# Supplementary Note: Sequential Variants of a Two-Helix Minibinder Against a Priestia Adenine-Specific DNA-Methyltransferase

The target is a site-specific DNA-methyltransferase (adenine-specific) from Priestia; the sequence shown may be one domain of it.

Target sequence: MNKQLMTNLVNTLTKYKDGTGEHDRAIFETFLYGVFDEKNRNYTVIQHLPLLAEVLAEKKRVDLVDDITFANHNAAHELDVHLRELKY

Starting binder sequence: SSEEREKMERLLRRFERFVKLNERNIRRIESAPPTEKLEEFKKRFEEMRSANKKIVEIFKKRLA

Structure prediction before any mutation:
């Protein structure tokens, strides 16, 4: 994934947004999980997050950056569950 | 705009916190007996730390 491809993808996704901000959020979440494989979401999505954040900031859409925090929360929760299972 | 700047400052602080949490979780893993699954978690948190640091730098540059 390079900056031009990310910019084109963000442009395409923002064009499908309508008057409802929930559709923009759902589209970005579907993109992140559908394009990068749900089972692999913790690695592939994470690697693209800085470029996505840069493009969203350039387009003054930092409101959509909140949606990428999901990957950070998932990884921490999974570790906590695993360590509890080990009683550590 | 002022609103955009405030949102970016809030996000900057949030991602700075994520970096600190990534580092803490790496230390938790390093203190535990090594297993293949914990090594996979460590690699995952190392990638997250790197990504979150890059996001922090992007926002810092834009706020400067």
């Amino acid at each position: 994934m390079n900056k031009q491809l990310m910019t084109n993808l963000v442009n395409t996704l923002t064009k499908y947004k309508d008057g409802t901000g929930e559709h923009d959020r759902a589209i970005f979440e579907t993109f992140l999980y559908g394009v990068f494989d749900e089972k692999n979401r913790n690695y592939t999505v994470i690697q693209h997050l800085p470029l996505l954040a840069e493009v969203l900031a350039e387009k003054k859409r930092v409101d959509l950056v909140d949606d990428i925090t999901f990957a950070n929360h998932n990884a921490a929760h999974e570790l906590d569950v695993h360590l509890r299972e080990l009683k550590y | 705009s002022s609103e955009e700047r405030e949102k970016m400052e809030r996000l900057l602080r949030r991602f700075e916190r994520f970096v600190k949490l990534n580092e803490r979780n790496i230390r938790r893993i390093e203190s535990a007996p090594p297993t293949e699954k914990l090594e996979e978690f460590k690699k995952r948190f190392e990638e997250m730390r790197s990504a979150n640091k890059k996001i922090v730098e992007i926002f810092k540059k834009r706020l400067a």

All structures and effects below are computed, not measured: each effect comes from comparing how a structure prediction model scores the interfaces, and whether any of these proteins really binds is unknown.

## 1. Phe18→Trp + Ile29→Val

Here's what Phe18→Trp + Ile29→Val does to this binder: by prediction, it keeps affinity about unchanged. The starting design therefore remains the template. Both residues lie on the binder's first helix. Phe18 rests against the target's Thr69, Asn72 and His73; Trp18 keeps Asn72 and His73 but gives up Thr69. Ile29 and Val29 both pack against the target's Leu79. The likely reason for the even result is that each site keeps its character, aromatic at 18 and aliphatic at 29.

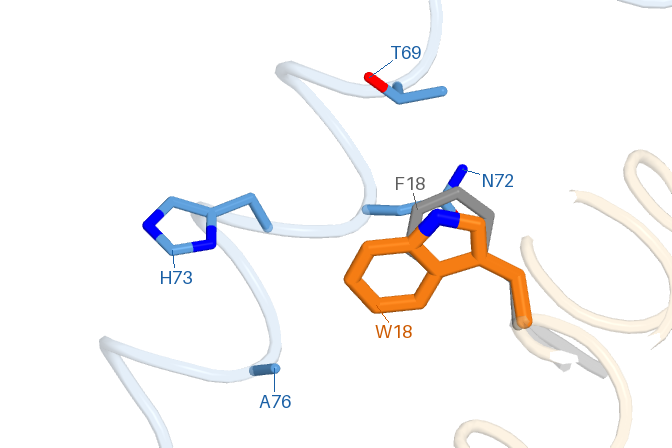
Close-up of Phe18→Trp, with the old side chain in gray, the new one in orange and the target's Thr69, His73, Asn72 and Ala76 in blue. Each close-up shows one of several predicted models, with close polar atoms joined by dashes; only those that persist from model to model count as bonds in the text.

## 2. Arg14→Ile + Ala32→Leu

The predicted affinity of the Arg14→Ile + Ala32→Leu variant, set against the template, comes out ahead. Both mutations are carried forward. On helix 1, Arg14 forms a salt bridge with the target's Asp66; Ile14 gives that up for light contact with Asp66 and Thr69. In the loop between the helices, Ala32 has no steady partner, while Leu32 grazes the target's Leu83. The added nonpolar surface may outweigh the lost charge pair, but the new contacts are slight and explain the gain only in part. The two mutations are not separated here.

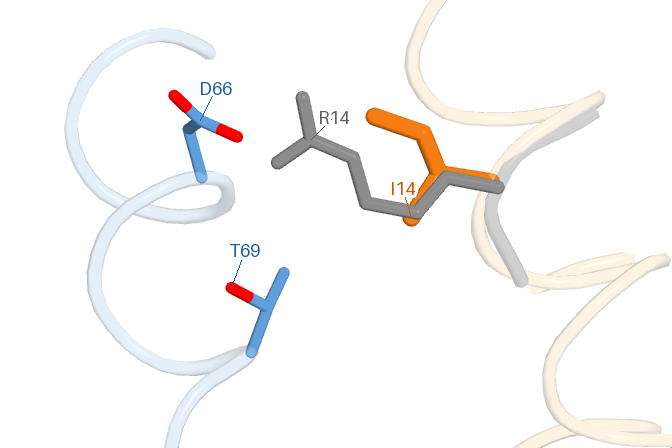
Close-up of Arg14→Ile beside the target's Asp66 and Thr69.

## 3. Lys7→Leu + Ile58→Val

Lys7→Leu + Ile58→Val is likely a severe setback, so the template stays as it is. In the template, Lys7 on helix 1 lies against the target's Val62, and Ile58 on helix 2 covers Pro50 and Glu54. For the variant, the model settles on no reliable placement, so there are no new contacts to compare. Nothing in the chemistry makes the result obvious: leucine should suit a neighbor like Val62, and valine is only slightly smaller than isoleucine. The cause stays open.

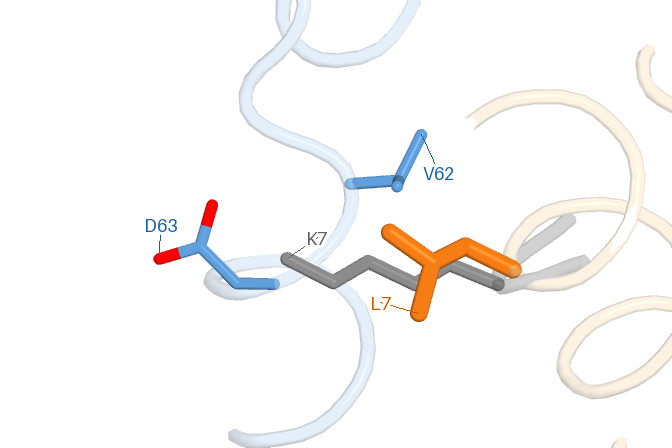
Close-up of Lys7→Leu, with the variant laid onto the earlier design's pose, near the target's Val62 and Asp63.

## 4. Phe15→Met + Ile58→His

Re: Phe15→Met + Ile58→His on this binder — it is predicted to bind the target far more loosely. The template is kept. Phe15, on helix 1, packs against the target's Val65 and Thr69, while Ile58, on helix 2, covers Pro50 and Glu54. The variant's binding pose is too uncertain to show what replaces these contacts. One plausible factor is that histidine is more polar than isoleucine and so a poorer match for Pro50. With both sites changed at once, the share of each is unknown.

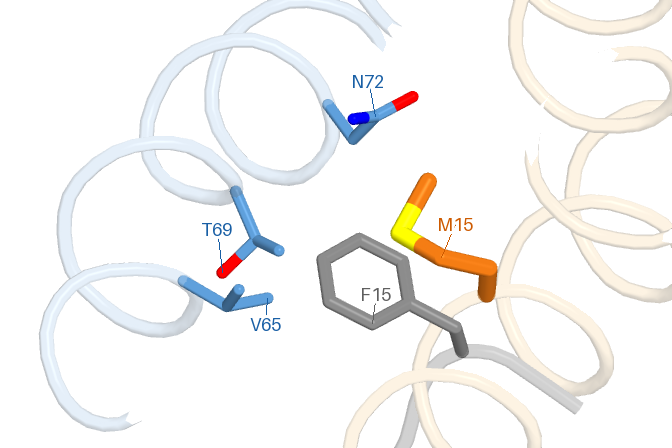
Close-up of Phe15→Met with the target's Val65, Thr69 and Asn72.

## 5. Phe18→Ser + Leu32→Phe

If we introduce Phe18→Ser + Leu32→Phe, what we will see is, by prediction, looser binding. The template does not change. Phe18 on helix 1 packs against the target's Thr69, Asn72 and His73, whereas Ser18 keeps only a light touch on Asn72. In the loop, Phe32 makes firmer contact with the target's Leu83 than Leu32 does. Elsewhere, the binder's Asn22 gains a hydrogen bond to Asn72, and Ala51 loses its contact with Ile46. The drop probably reflects the small, polar serine leaving much of the phenylalanine's surface unreplaced.

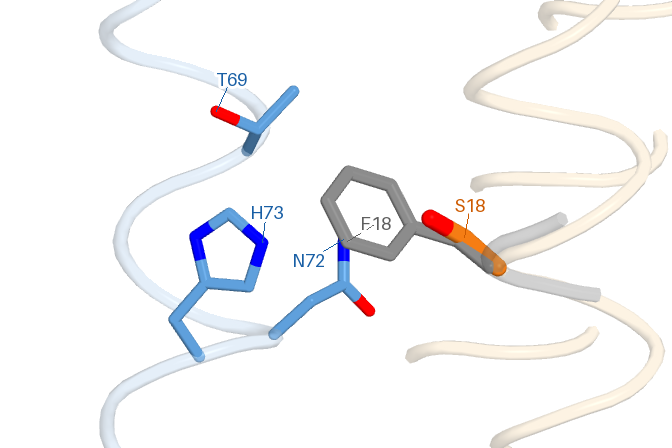
Close-up of Phe18→Ser facing the target's Thr69, Asn72 and His73.

## 6. Ile55→Glu + Arg62→Ile

Here's what Ile55→Glu + Arg62→Ile does to this binder: it is predicted to lower affinity sharply. Neither mutation is kept. Both positions are on helix 2. Ile55 nestles among the target's Leu49, Pro50 and Ala53, and Arg62 packs on Ala57 and Glu58 while its side chain hydrogen-bonds to the backbone of Ala57. No trustworthy pose emerges for the variant. A likely contributor is the negative charge that Glu55 would bring to a nonpolar patch, though the loss of Arg62 may matter too.

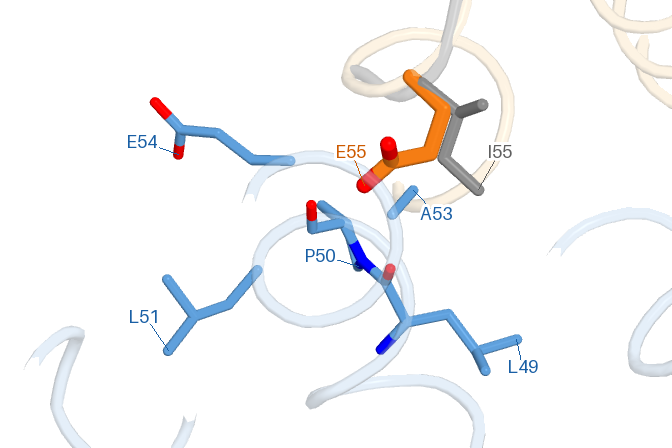
Close-up of Ile55→Glu, with the variant laid onto the earlier design's pose, among the target's Leu49, Pro50, Leu51, Ala53 and Glu54.

## 7. Glu40→Ala + Lys54→Tyr

The predicted affinity of the Glu40→Ala + Lys54→Tyr variant, set against the template, comes out far behind. The template stands. On helix 2, Glu40 only brushes the target's Tyr43, while Lys54 lies against Pro50. The model again commits to no clear pose, so the fate of these contacts is unknown. Two modest contacts do not account for so large a drop, and tyrosine could in principle pack well on a proline. The result is best left unexplained.

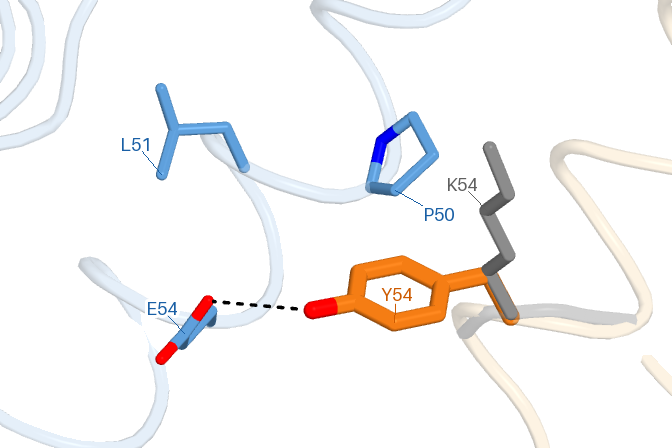
Close-up of Lys54→Tyr near the target's Pro50, Leu51 and Glu54.

## 8. Leu11→Ala + Met48→Leu

Leu11→Ala + Met48→Leu is likely an improvement, and both mutations join the template. On helix 1, Leu11 packs on the target's Val62 and Val65, and Ala11 touches both only lightly. On helix 2, Met48 sits against Ile46, Asn72 and Ala75; Leu48 keeps the first two and trades Ala75 for Ala71. Asn22 gains a hydrogen bond to the target's Asn72, but Glu4 and Lys7 lose contact with Val62, and Arg62 loses its hydrogen bond to the backbone of Ala57. Leucine probably suits the mostly nonpolar surroundings of position 48, but the pair is untested separately, and the contacts alone do not settle the matter.

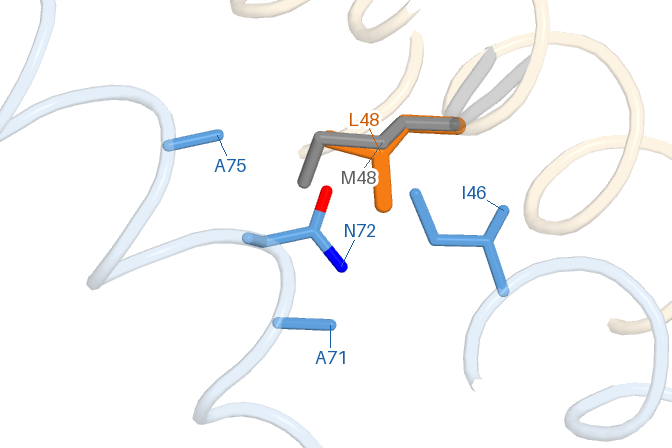
Close-up of Met48→Leu with the target's Ile46, Ala71, Asn72 and Ala75.

## 9. Met8→Leu + Arg44→Leu

Re: Met8→Leu + Arg44→Leu on this binder — by prediction, it binds the target about as well as the template, which is retained. Met8, on helix 1, lightly touches the target's Ala57 and Val62; Leu8 packs firmly on Val62. On helix 2, Arg44 packs on Ala75 and forms a salt bridge with Glu78. Leu44 keeps Ala75, adds Tyr43 and makes a hydrogen bond to it through its own backbone, but the salt bridge goes. Lys7 also gains a salt bridge with the target's Asp63, and Phe59 packs on Val65, while Leu32 loses Tyr88. These gains may offset the lost charge pair.

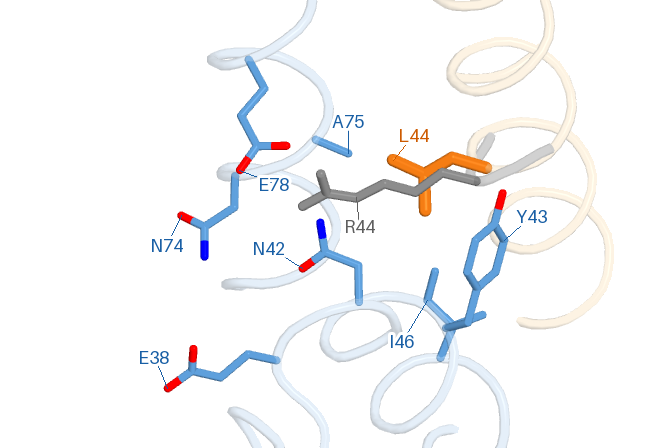
Close-up of Arg44→Leu with the target's Glu38, Asn42, Tyr43, Ile46, Asn74, Ala75 and Glu78.

## 10. Ala11→Gly + Lys43→Arg

If we introduce Ala11→Gly + Lys43→Arg, what we will see is, by prediction, nearly steady binding. The template carries on unaltered. Ala11 on helix 1 lightly touches the target's Val62 and Val65, and Gly11 keeps only the touch on Val65. Lys43 on helix 2 has no steady partner, and Arg43 grazes Tyr43 of the target. The even result is probably down to how little either site contributes: the contacts are faint before and after, and the positive charge at 43 is preserved.

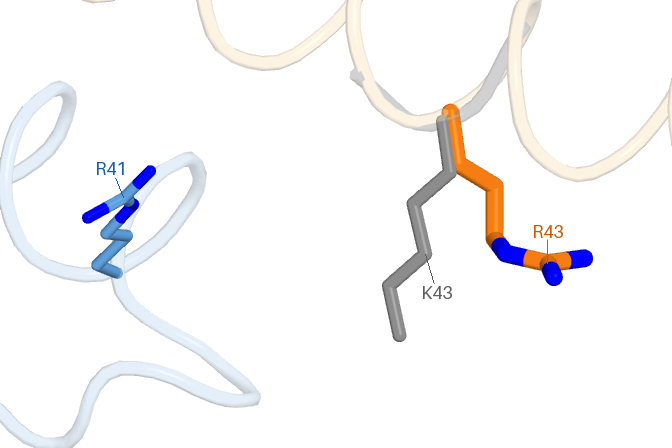
Close-up of Lys43→Arg near the target's Arg41.

## 11. Leu38→Met + Ala51→Gly

Here's what Leu38→Met + Ala51→Gly does to this binder: it is predicted to lower affinity. The template is unchanged. Both sites are on helix 2. Leu38 packs on the target's His82, while Met38 moves to Leu79 and Leu83. Ala51 packs on Pro50, and Gly51 scarcely reaches it. Glu4 gains a salt bridge with the target's Lys60, which does not rescue the variant. Part of the loss may come from glycine, which lacks the methyl group that alanine offers Pro50, but the mutations are not tested apart.

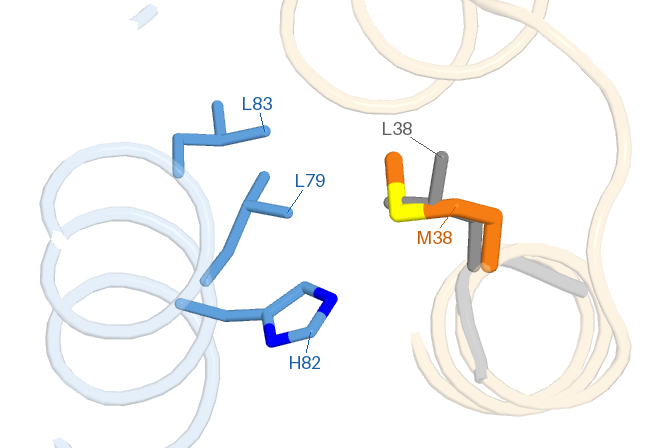
Close-up of Leu38→Met with the target's Leu79, His82 and Leu83.

## 12. Phe15→Tyr + Phe41→Met

The predicted affinity of the Phe15→Tyr + Phe41→Met variant, set against the template, comes out about even. Neither mutation is adopted. Phe15 on helix 1 packs on the target's Val65; Tyr15 does the same and adds a side-chain hydrogen bond to that residue's backbone. On helix 2, Phe41 and Met41 both cover Glu78, Leu79 and His82. Phe59 also gains contact with Val65. The likely reason for the balance is that tyrosine keeps the aromatic ring and methionine keeps a large nonpolar surface.

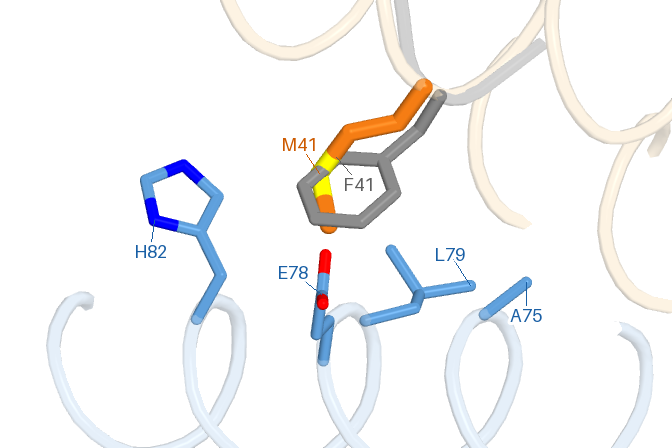
Close-up of Phe41→Met over the target's Ala75, Glu78, Leu79 and His82.

## 13. Lys7→Leu + Ile58→Val

Lys7→Leu + Ile58→Val, now tried on a template that carries Ala11 and Leu48, is likely an improvement. Both mutations are kept. Lys7 only grazes the target's Val62 and Asp63, whereas Leu7 packs against both. Val58 keeps Glu54 but loses Pro50, and Arg62 gains a salt bridge with the target's Glu58. Leucine's nonpolar side chain probably suits Val62 better than lysine's charged one. The same pair fares far worse in variant 3, so its value appears to depend on the rest of the binder; the contacts do not show how.

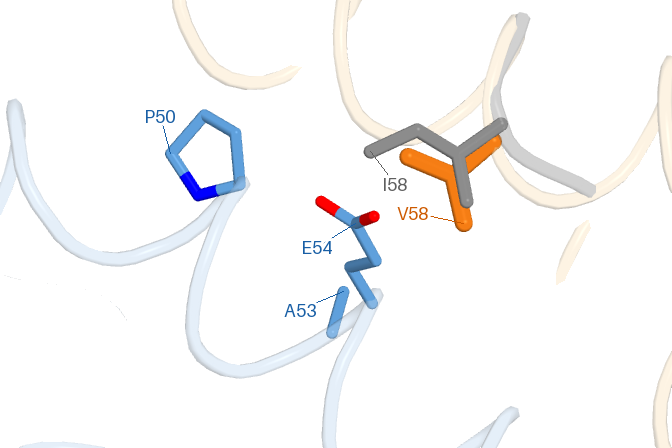
Close-up of Ile58→Val with the target's Pro50, Ala53 and Glu54.

## 14. Arg44→Leu + Arg62→Gln

Re: Arg44→Leu + Arg62→Gln on this binder — it is predicted to bind the target more loosely, and the template holds. Both arginines are on helix 2. Arg44 packs on the target's Ala75 and forms a salt bridge with Glu78; Leu44 keeps only Ala75. Arg62 packs on Ala57 and Glu58 and pairs with the latter's charge; Gln62 keeps only Ala57. Phe15 gains contact with Thr69. The probable cause is the loss of two positive charges that face acidic target residues.

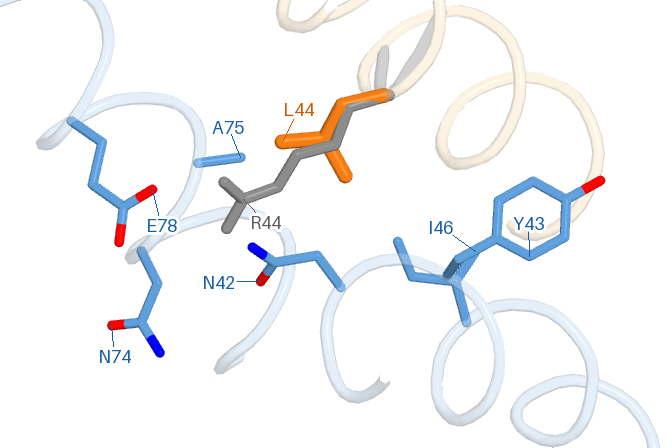
Close-up of Arg44→Leu with the target's Asn42, Tyr43, Ile46, Asn74, Ala75 and Glu78.

## 15. Arg10→Met + Phe15→Met

If we introduce Arg10→Met + Phe15→Met, what we will see is, by prediction, much looser binding. The template remains in place. On helix 1, Arg10 forms a salt bridge with the target's Asp66, and Met10 finds no steady partner. Phe15 packs on Val65 and Ile68; Met15 holds both and adds Thr69. Met8 gains Ala57, but Leu7 loses Val62 and Asp63, and Leu38 loses His82. Losing the charge pair with Asp66 is a likely part of the drop, with the share of Met15 unresolved.

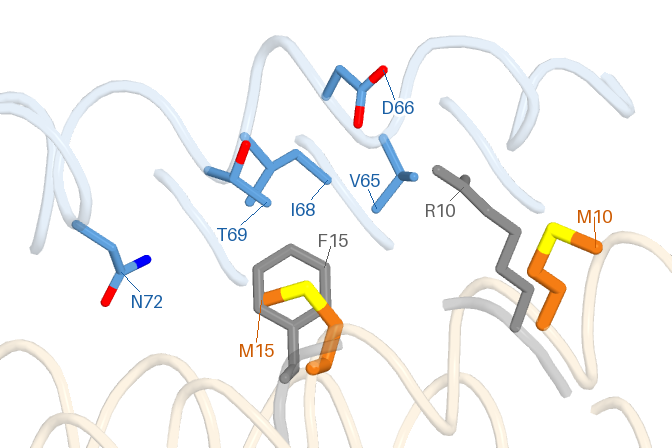
Close-up of Arg10→Met and Phe15→Met with the target's Val65, Asp66, Ile68, Thr69 and Asn72.

## 16. Arg44→Leu + Phe45→Val

Here's what Arg44→Leu + Phe45→Val does to this binder: by prediction, it lowers affinity. The template is not replaced. On helix 2, Leu44 again keeps the target's Ala75 and loses the salt bridge with Glu78. Next to it, Phe45 packs on Ala75, Ala76 and Leu79, while Val45 has no steady contact at all. The hydrogen bond from Asn22 to the target's Asn72 also disappears. Valine is probably too small to replace the phenylalanine, and the missing charge pair may add to the loss.

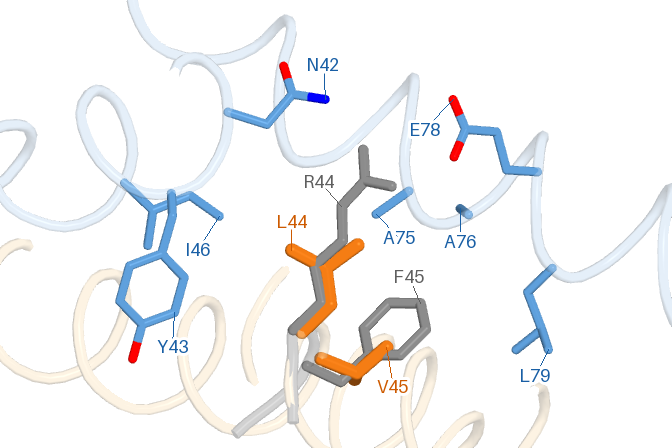
Close-up of Arg44→Leu and Phe45→Val with the target's Asn42, Tyr43, Ile46, Ala75, Ala76, Glu78 and Leu79.

## 17. Ala51→Leu + Lys54→Arg

The predicted affinity of the Ala51→Leu + Lys54→Arg variant, set against the template, comes out far behind. Neither mutation is taken up. On helix 2, Ala51 packs on the target's Ile46 and Pro50; Leu51 keeps both and adds Gln47. Lys54 and Arg54 both lie against Pro50, and Phe15 gains Thr69. By contacts alone, nothing is lost. The bulk of leucine may strain a close-fitting site, but the contacts do not show this.

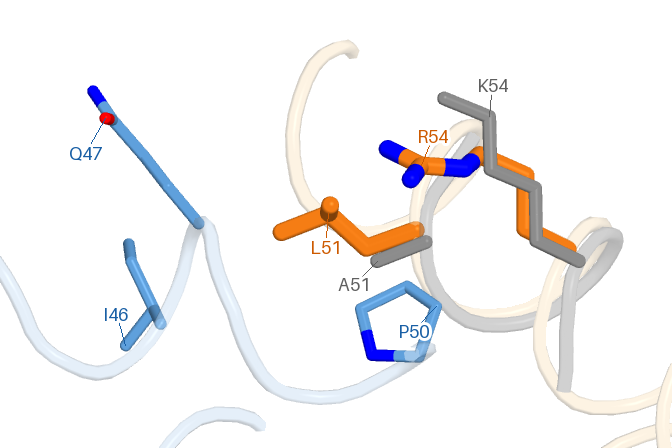
Close-up of Ala51→Leu and Lys54→Arg with the target's Ile46, Gln47 and Pro50.

## Final design

The best design overall is the template from variant 13. It carries Lys7→Leu, Leu11→Ala, Arg14→Ile, Ala32→Leu, Met48→Leu and Ile58→Val, and is predicted to bind far more tightly than the starting design.

Final binder sequence: SSEERELMERALRIFERFVKLNERNIRRIESLPPTEKLEEFKKRFEELRSANKKIVEVFKKRLA

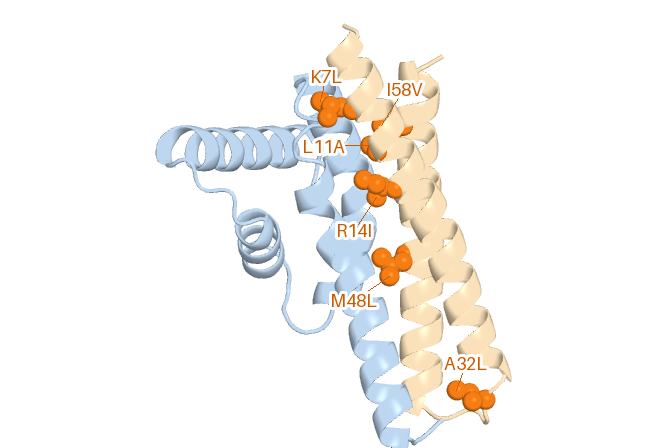
The whole final complex, with the target in pale blue, the binder in pale orange and the side chains that differ from the start as orange spheres.

## What this target wants from a binder

The predictions favor a nonpolar face on both helices, edged with positive charge. On helix 1, position 18 favors an aromatic residue against Asn72 and His73: tryptophan holds even, while serine appears in a weaker variant. Position 15 accepts phenylalanine or tyrosine beside Val65, and methionine appears only in much weaker pairs. Leucine at 7 suits Val62, but only in the later template.

On helix 2, the predictions favor phenylalanine at 45, a large nonpolar residue at 41, leucine at 48 and isoleucine at 55, where a glutamate is best avoided. Position 51 favors alanine: glycine and leucine both come with losses, though never alone.

Arginines at 10, 44 and 62 answer the target's Asp66, Glu78 and Glu58. Removing them mostly accompanies weaker predicted binding, yet leucine at 44 breaks even once and Arg14 is replaced in a better design, so a salt bridge is not always decisive. Because every variant changes two residues, each of these lessons is a lead to test one mutation at a time.